# Minibinder mutations against glutaconate CoA-transferase

The target was glutaconate CoA-transferase.

Target sequence: MSASVDFRSVRWELEATDRRMLDKRMSATQAMELVHDGDHVAIGGTLYSRTPMALVFALLKTRRRHLTISRPLTCYEAELFYAAGMADRVITSWIGIGLKWGLPQIMRHYVETGQAVYEEWSHLGIGLRYKAGAMGVPFLPALTMLGSDIARTVELREVDCPYTGQRLAALPALNPDVALIHAHRSDIYGNVQVDGYRHMDVDMARAARRVIVSVEQIVSSDEIRALPTTTILPHFAVDAIVEAPFGAYPSECYGLYHADLRHFDEYVNLVKAKGPDGAREYIAEHVDQHDDFAGFLASLPPGTLDDLVAAAKRLAP

Starting binder sequence: SELKEALRDVLRRMVRAGDKASPELVERAVDLVREANRLPPGEYDDEMDFLVREVALMIAANE

Predicted complex (target, then binder):
């Protein structure tokens, strides 16, 4: 009979030494060694804002299988994972790019053919599920979703409040195996900072077993300490730091660059014309043919990134 | 809030117009987004963040 070694026991031992102040920089390819077949991968940001696209592209290259993807508001990356044969389930409150493009073009195909499970939660509901995971509790009670069609679909469990007798939804914790987060900056140790709205990233990362963060810029620890209120994750909560300038492209990164509407239009038109084969063509052209995300960015029409930076600057306070 | 209501109204009008929004509507949308971006982070919630981003997206669609 083989003795099992609890991986958390081994990790605690490593983290109980001063190794928590380790240089955590690595390539996106190296970081994807933390992701395995069957994993639940949570994706930070929301829709077309701070999607960790450099990490998503690196994950797509691995062709991991049987993934569960979760995200509060999921963008087109879910369609890419399904088209690549990598995902079995998405847990989200909505899938789409934005109001301009309407509903996702190929997700209906995967759901109707039985290839994908679309597990829908209210936006507040999924936020409470990540918070329960971050707090280390098995569920959180809430009034959200009670009596809804979504509640029937996910077979939502209920609890009677022991103090008031009130009937409450029991929102089960989400504990991702890996969280992928895109942020503005960190030091080499993984003290991570985000400007603007943080979405559900903090609870998501604290709920996850492993945390991979791509950042627009590596900065000194002194620069981190100069803006302490923007720190969303301390170094001991982060496993990998990947420097990826423009790493949210084609999604926006607050204060730095706008989302690329043209790129989303091209994707939507491609999948309208070709269905799932269009998404596979997108992956072949933009992911597979480049060695890394920087290669993809270099393939964009000249001036694309400069125009997105200028657009963000126009909307600055 | 009055800012949220104004953002909702502008978003609705810009979605209806698509890439044909009047210059006056676009300029009002820019003003509202800039006003929202002056708020402290603690005065943002999920809805404000969504409205600001969707309006910003519609501004770009009209440039």
């Amino acid at each position: 009979m083989s003795a099992s070694v609890d991986f958390r026991s081994v990790r605690w031992e490593l983290e109980a030494t001063d190794r928590r102040m380790l240089d955590k920089r690595m390539s996106a390819t190296q970081a994807m060694e933390l992701v395995h077949d069957g994993d639940h991968v949570a994706i930070g940001g929301t829709l077309y804002s701070r999607t960790p696209m450099a990490l998503v592209f690196a994950l797509l290259k691995t062709r991991r299988r049987h993934l569960t993807i979760s995200r509060p508001l999921t963008c087109y990356e879910a369609e890419l994972f399904y088209a690549a044969g990598m995902a079995d389930r998405v847990i989200t409150s909505w899938i789409g790019i934005g109001l301009k493009w309407g509903l996702p073009q190929i997700m209906r195909h995967y759901v109707e053919t039985g290839q994908a499970v679309y597990e829908e939660w209210s936006h507040l509901g999924i936020g409470l599920r990540y918070k329960a995971g971050a707090m280390g509790v098995p569920f959180l009670p809430a009034l959200t979703m009670l009596g809804s069609d979504i509640a029937r679909t996910v077979e939502l469990r209920e609890v009677d409040c022991p103090y008031t007798g009130q009937r409450l939804a029991a929102l089960p914790a989400l504990n991702p195996d890996v969280a992928l987060i895109h942020a503005h900056r960190s030091d080499i140790y993984g003290n991570v900072q985000v400007d603007g709205y943080r979405h559900m990233d903090v609870d998501m990362a604290r709920a996850a077993r492993r945390v991979i963060v791509s950042v627009e810029q590596i900065v000194s620890s002194d620069e981190i300490r100069a803006l302490p209120t923007t720190t969303i994750l301390p170094h001991f909560a982060v496993d990998a730091i990947v420097e990826a300038p423009f790493g949210a492209y084609p999604s926006e990164c607050y204060g730095l660059y706008h989302a690329d509407l043209r790129h989303f239009d091209e994707y939507v038109n491609l999948v309208k014309a070709k269905g799932p084969d269009g998404a596979r063509e997108y992956i072949a052209e933009h992911v597979d043919q480049h060695d890394d995300f920087a290669g993809f960015l270099a393939s964009l029409p000249p001036g694309t990134l400069d125009d997105l930076v200028a657009a963000a600057k126009r909307l600055a306070p | 809030s009055e800012l949220k209501e104004a953002l909702r109204d502008v978003l609705r009008r810009m979605v209806r117009a698509g890439d044909k929004a009047s210059p006056e509507l676009v300029e009002r949308a820019v003003d509202l987004v800039r006003e929202a971006n002056r708020l402290p982070p603690g005065e943002y919630d999920d809805e404000m963040d969504f409205l600001v981003r969707e309006v910003a997206l519609m501004i770009a669609a009209n440039e």

Every structure and binding effect described here was predicted by computation rather than measured.

## N37R and A60R

The first candidate carried N37R and A60R. Binder Asn37, in helix 2, had rested against target Tyr254 and Pro317 and hydrogen-bonded to the Leu315 backbone. Binder Ala60, in helix 3, had touched target Leu261. Per the model, binding moved upward from the starting design, and this candidate became the running best.

Arg37 kept the asparagine's contacts. Arg60 reached further, adding target His258 and Ala311 and a salt bridge to Asp307. Elsewhere, binder Leu11 left target Leu99, and binder Arg34 lost its hydrogen bond to the target's Arg314 backbone. The new charge pair was a plausible source of the gain, but neither mutation was tested alone.

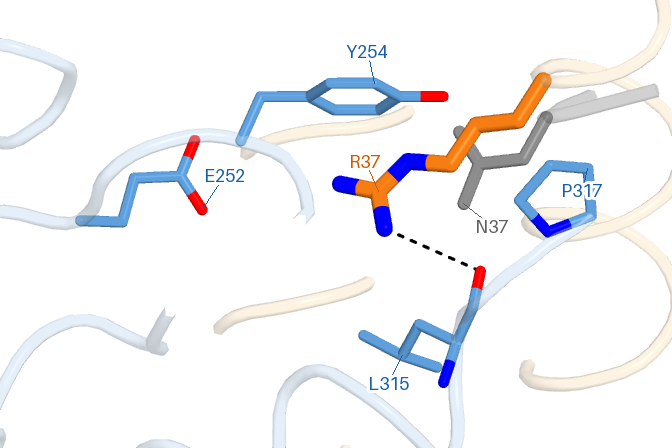
N37R with target Glu252, Tyr254, Leu315 and Pro317, showing the old side chain in gray, the new one in orange and target residues in blue. Throughout, dashed lines are the polar contacts of just the one model drawn; some don't hold up in repeat predictions, and the text doesn't count them.

## R38W and R60Y

R38W replaced binder Arg38, which lay against target Pro317 from helix 2, and R60Y replaced the arginine paired with target Asp307. With these mutations, the predicted interaction was severely undermined, and neither was kept.

Trp38 still met Pro317. Tyr60 covered target His258, Leu261, Leu308 and Ala311 but, being uncharged, could not form the salt bridge. Added nonpolar contact may have been a poor trade for that pairing, although the bulky tryptophan could also have contributed.

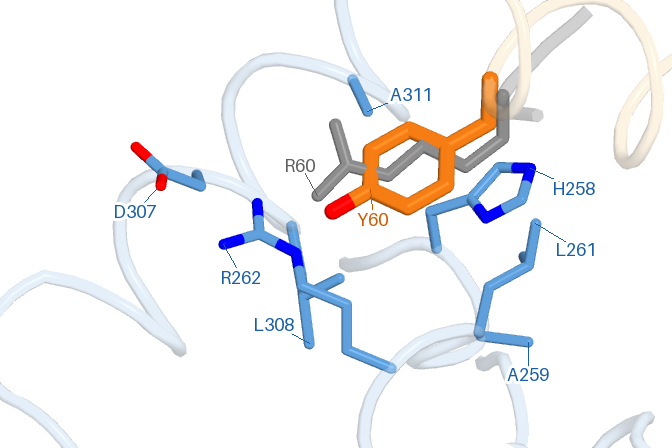
R60Y with target His258, Leu261, Asp307, Leu308 and Ala311.

## A56Q

A56Q altered binder Ala56 in helix 3, whose backbone hydrogen-bonded to target His258. Computed binding by this variant resembled that of the running best, so alanine stayed.

Gln56 bonded to target Glu252 instead of His258. Binder Arg34 gained contacts with target Arg314 and Pro317, while binder Arg60 came near the like charge of Arg314. These gains and costs may have roughly cancelled.

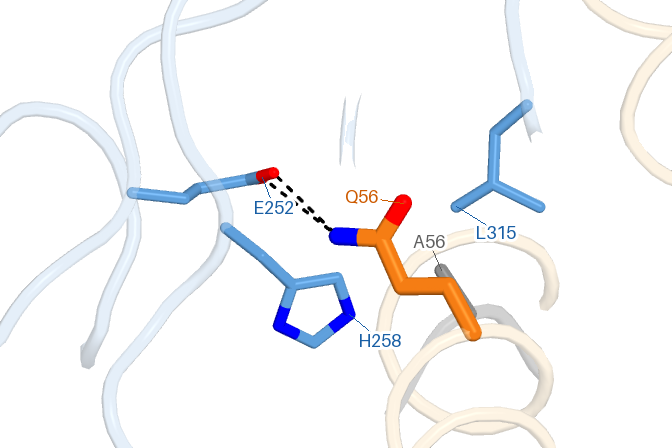
A56Q with target Glu252, His258 and Leu315.

## V26A and R37Y

V26A and R37Y both fell in binder helix 2. Val26 had only grazed target Arg314, whereas Arg37 had engaged target Tyr254, Pro317 and the Leu315 backbone. The variant's predicted affinity decreased sharply, and the running best stood.

The binder could not be placed reliably on the target, so there were no new contacts to interpret. Its closer involvement made position 37 the likelier cause, but this candidate could not separate the mutations.

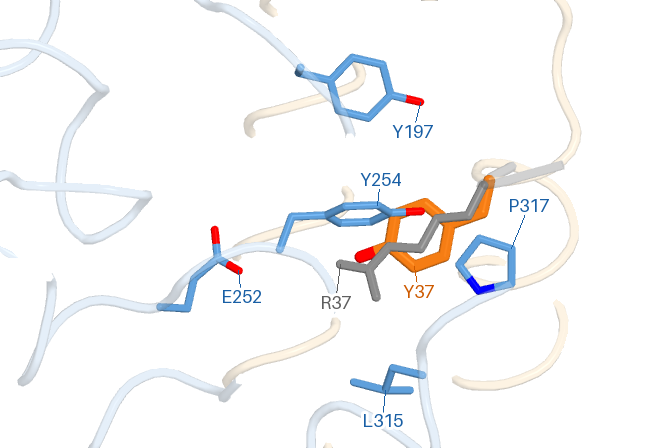
R37Y with target Tyr197, Glu252, Tyr254, Leu315 and Pro317.

## A61V

A61V enlarged binder Ala61, late in helix 3, which had made marginal contact with target Leu261. Introducing it gave essentially no shift in predicted binding, and it was not carried forward.

Val61 leaned on target Lys100. A small contact with a flexible lysine at the edge of the interface probably added little.

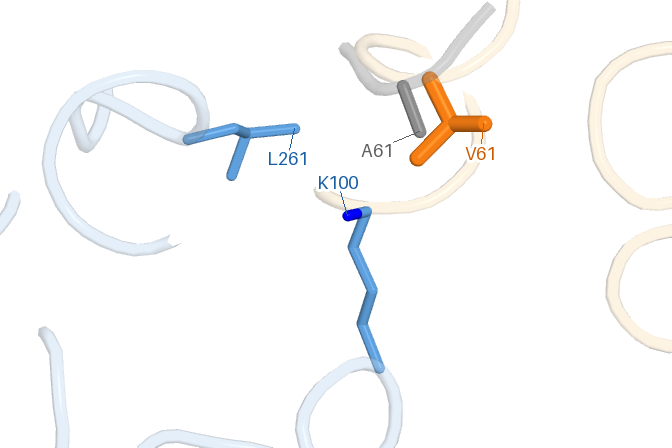
A61V with target Lys100 and Leu261.

## E54M and R60A

This candidate combined E54M with R60A. Binder Glu54, in helix 3, had hydrogen-bonded to target Tyr48 and nestled against it and Leu99. Binder Arg60 had spanned target His258, Leu261, Ala311 and Asp307. Had the pair gone ahead, the design was expected to bind far less well than the running best, so both were dropped.

Met54 retained only Leu99, and Ala60 only Leu261. Each position lost a polar interaction along with some packing, and either loss could have driven the decline.

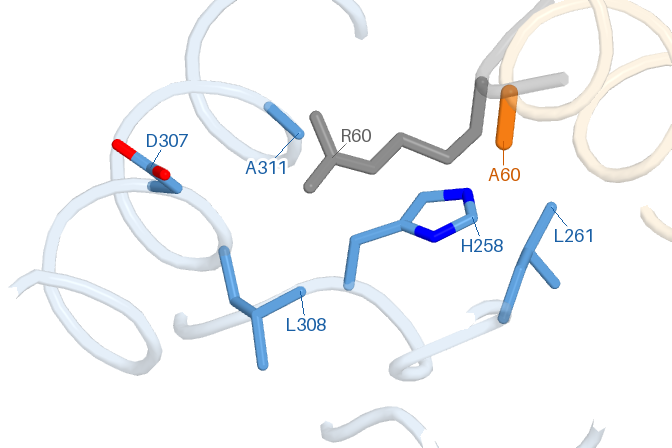
R60A with target His258, Leu261, Asp307, Leu308 and Ala311.

## Y44I and A56G

Y44I changed the binder's loop residue Tyr44, which sat against target Tyr197. A56G changed binder Ala56, whose backbone bonded to target His258. Per the model, binding moved downward relative to the running best, and the pair was set aside.

Both contacts survived, and binder Arg34 regained its bond to the target's Arg314 backbone, so the contacts did not explain the result. Isoleucine may have matched Tyr197 less well than an aromatic ring, or glycine may have loosened helix 3.

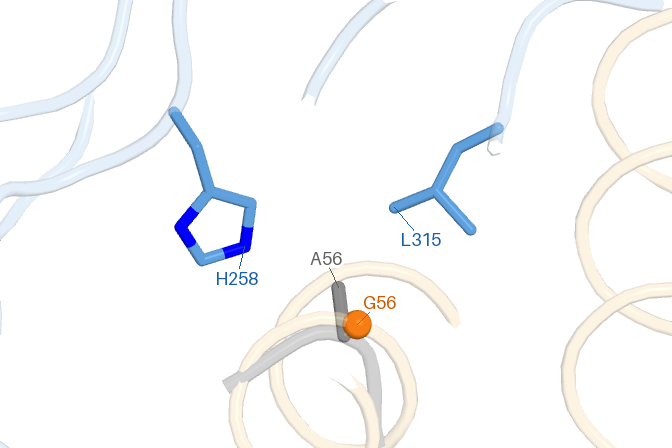
A56G with target His258 and Leu315.

## R53H and E54K

R53H and E54K changed neighbors in binder helix 3. Arg53 had lain against target Tyr48 and bonded to it through its own backbone. Glu54 had also bonded to Tyr48 and touched target Leu99. These mutations badly undermined the modelled interaction, and the running best was retained.

No dependable arrangement of the complex emerged. Reversing the charge at position 54, near the target loop carrying Lys100, was a possible cause, though the histidine's share remained unknown.

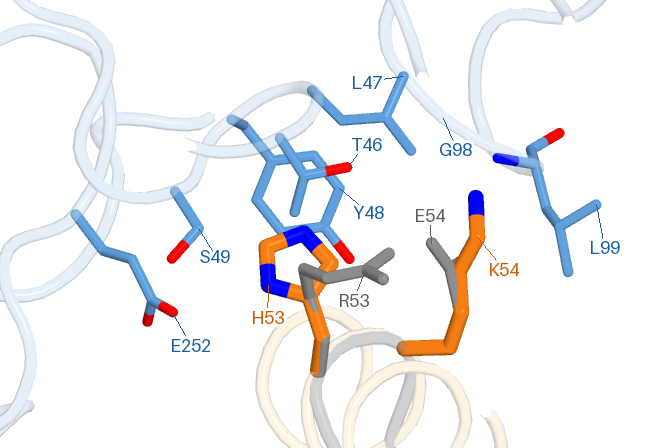
R53H and E54K laid onto the earlier design's pose, with target Thr46, Tyr48, Ser49, Leu99 and Glu252.

## R53Q

R53Q placed a shorter, neutral side chain where binder Arg53 met target Tyr48. Predicted binding by this variant surpassed that of the running best, and the mutation was carried forward.

Gln53 preserved both the packing and the backbone hydrogen bond with Tyr48, while binder Phe50 gained contact with target Leu47. A compact, flexible polar residue may have let helix 3 settle more closely against this target loop.

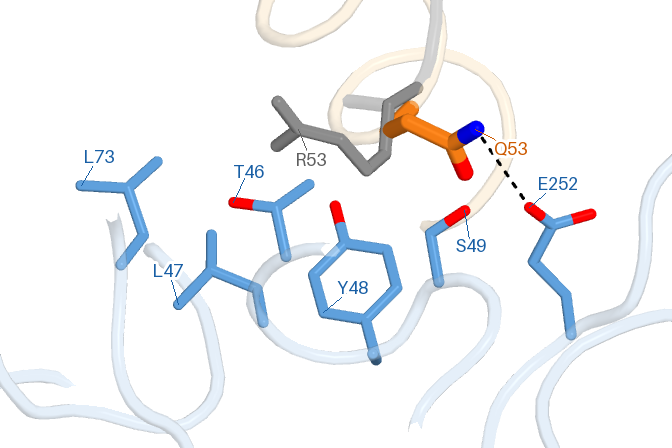
R53Q with target Thr46, Leu47, Tyr48, Ser49, Leu73 and Glu252.

## R37Y

Here R37Y was made alone, replacing the binder arginine that contacted target Tyr254 and Pro317 and bonded to the Leu315 backbone. The variant's computed affinity decreased steeply, and Arg37 stayed.

Again the model found no trustworthy placement. Tyrosine at this position was therefore enough to cause a large predicted loss without V26A. The site had accepted asparagine and arginine, which suggested that a broad, rigid ring could not fit while maintaining the bond to Leu315.

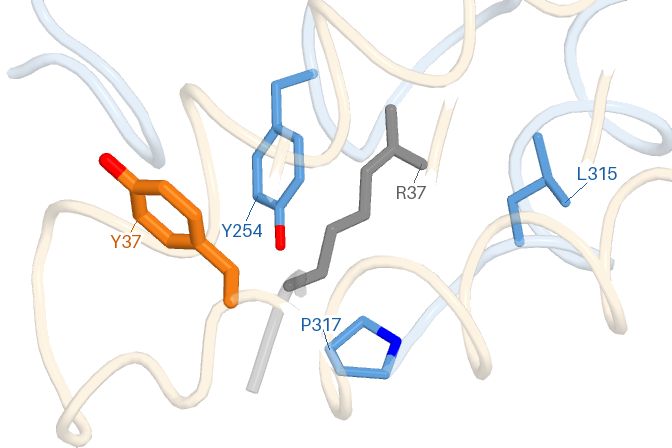
R37Y laid onto the earlier design's pose, with target Tyr254, Leu315 and Pro317.

## R34E

R34E reversed the charge of binder Arg34 in helix 2, which had rested on target Leu315 and hydrogen-bonded to the backbones of Arg314 and Ala316. Introducing it brought a decline in predicted binding, and it was discarded.

Glu34 merely brushed Arg314. Binder Val33 lost target Leu315, and binder Arg37 and Arg38 lost target Pro317, although binder Leu57 picked up target Lys100. Glutamate cannot donate hydrogen bonds to backbone carbonyls, which probably loosened the hold of helix 2 on the target's C-terminal end.

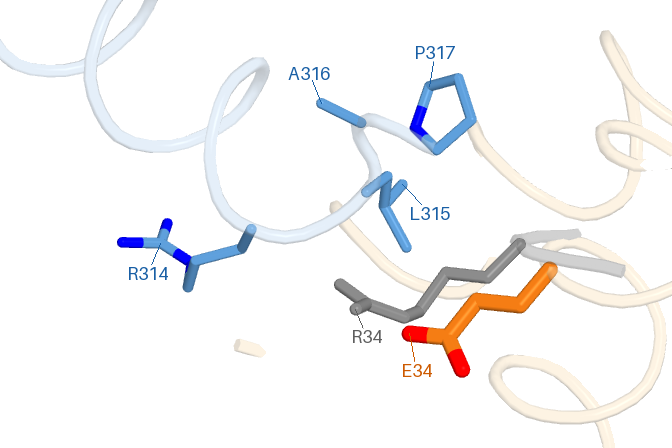
R34E with target Arg314, Leu315, Ala316 and Pro317.

## L57I

L57I reshaped binder Leu57 in helix 3, which sat among target Tyr48, Trp101 and Leu261. With this mutation in place, the running best was outperformed in predicted binding, and the candidate replaced it.

Ile57 kept Tyr48 and Trp101 and exchanged Leu261 for target Lys100. Isoleucine has the same size as leucine but branches closer to the backbone, so the gain probably reflected a better match of shape.

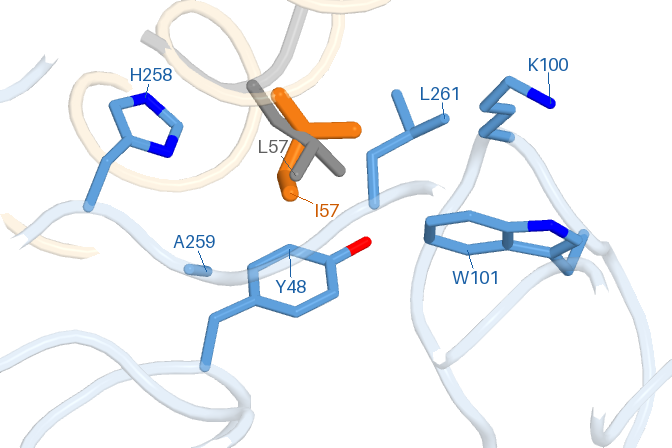
L57I with target Tyr48, Lys100, Trp101 and Leu261.

## Q53F

Q53F replaced binder Gln53. In the model of the current running best, this glutamine hydrogen-bonded to the backbones of target Thr46, Tyr48 and Ser49 and to the Thr46 side chain, while lying against Tyr48 and Ser49. Modelled binding moved downward after the mutation, so glutamine was kept.

Phe53 touched Thr46 and Tyr48 but made none of those bonds. Among other shifts, binder Arg37 lost a salt bridge to target Glu252, and binder Glu27 gained one to target Arg314. The loop's polar groups seemed better served by an amide than by a nonpolar ring.

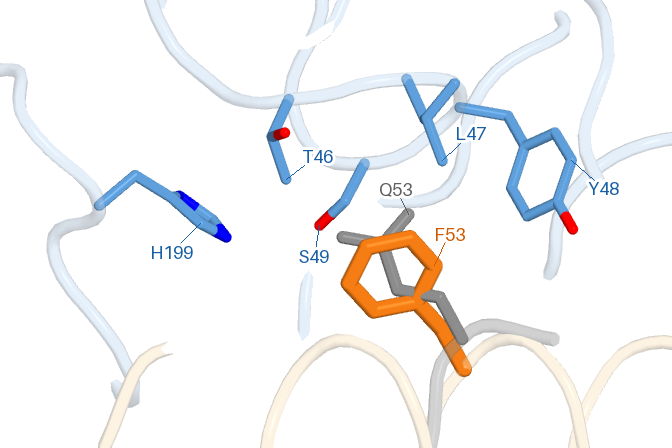
Q53F with target Thr46, Leu47, Tyr48, Ser49 and His199.

## Y44A and I57V

Y44A and I57V shortened binder Tyr44, which met target Tyr197, and binder Ile57, which met target Tyr48, Lys100 and Trp101. Together they undermined the predicted interaction, and neither was adopted.

Both smaller residues kept their partners, and Val57 also reached target Leu261. However, binder Gln53 lost its bonds to the target's Thr46 and Tyr48 backbones, bonding to Tyr48 through its own backbone instead, and binder Arg37 lost target Glu252. Reduced bulk may have shifted the binder's seating, with neither mutation singled out.

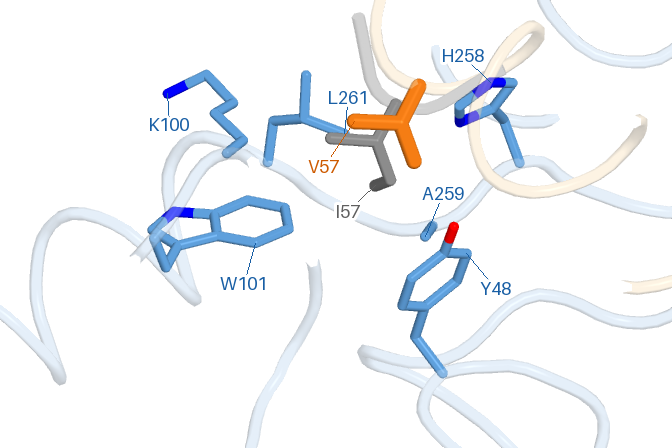
I57V with target Tyr48, Lys100, Trp101 and Leu261.

## E63D

E63D shortened the binder's terminal Glu63, which formed a salt bridge with target Arg314. Predicted binding by the variant resembled that of the running best, and glutamate remained.

Asp63 made the same bridge. Binder Ile57 gained target Leu261, while binder Arg37 lost target Glu252. A mobile chain end could probably deliver a negative charge with either length of side chain.

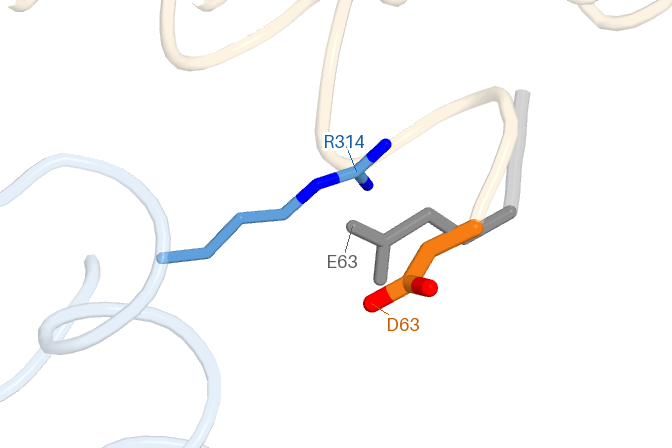
E63D with target Arg314.

## D49E

D49E lengthened binder Asp49 in helix 3, which touched target Tyr197 and hydrogen-bonded to His199. The variant's predicted affinity was roughly maintained, leaving the running best in place.

Glu49 kept these contacts and also packed against His199, but approached the like charge of target Glu252. Binder Gln53 rearranged its hydrogen bonds, binder Arg37 lost its bridge to Glu252, and binder Phe50 left target Leu47. The added contact may have been offset by repulsion and these losses.

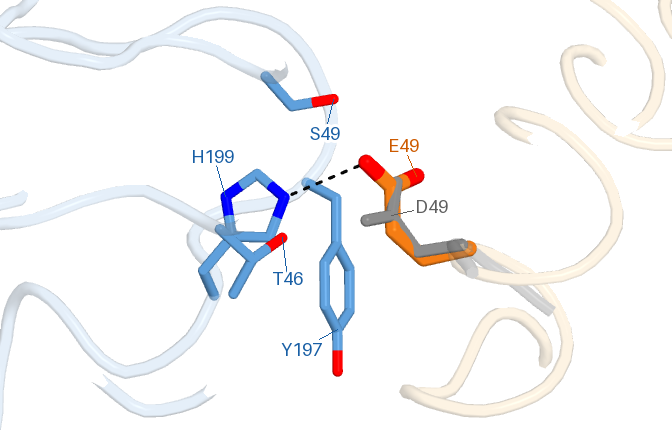
D49E with target Thr46, Ser49, Tyr197 and His199.

## N37R, R53Q, L57I and A60R together

The best design overall carried N37R, R53Q, L57I and A60R. It was predicted to bind far better than the starting design, with a confidently modelled interface.

Final binder sequence: SELKEALRDVLRRMVRAGDKASPELVERAVDLVREARRLPPGEYDDEMDFLVQEVAIMIRANE

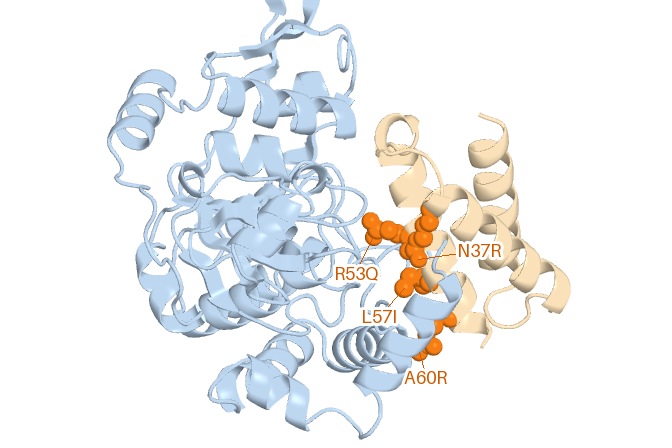
The whole final complex, with the target in pale blue, the binder in pale orange and the side chains that differ from the start as orange spheres.

In binder helix 2, the predictions favored arginines at positions 34 and 37, donating hydrogen bonds to the target's C-terminal backbone, while binder Val30 and Val33 covered target Leu315. In helix 3, they favored glutamine at 53 for the target loop from Thr46 to Ser49, and isoleucine at 57 against target Tyr48, Lys100 and Trp101.

Support for binder Arg60 opposite target Asp307, binder Glu54 at target Tyr48 and an aromatic binder Tyr44 on target Tyr197 was less direct, since it came only from paired mutations. Either acidic residue served at binder positions 49 and 63, and enlarging binder Ala56 or Ala61 brought no clear benefit.

The predictions disfavored aromatic rings at binder positions 37 and 53 and a negative charge at 34. Overall, they favored preserving hydrogen bonds to the target's backbone and refining side-chain shape over simply adding nonpolar bulk.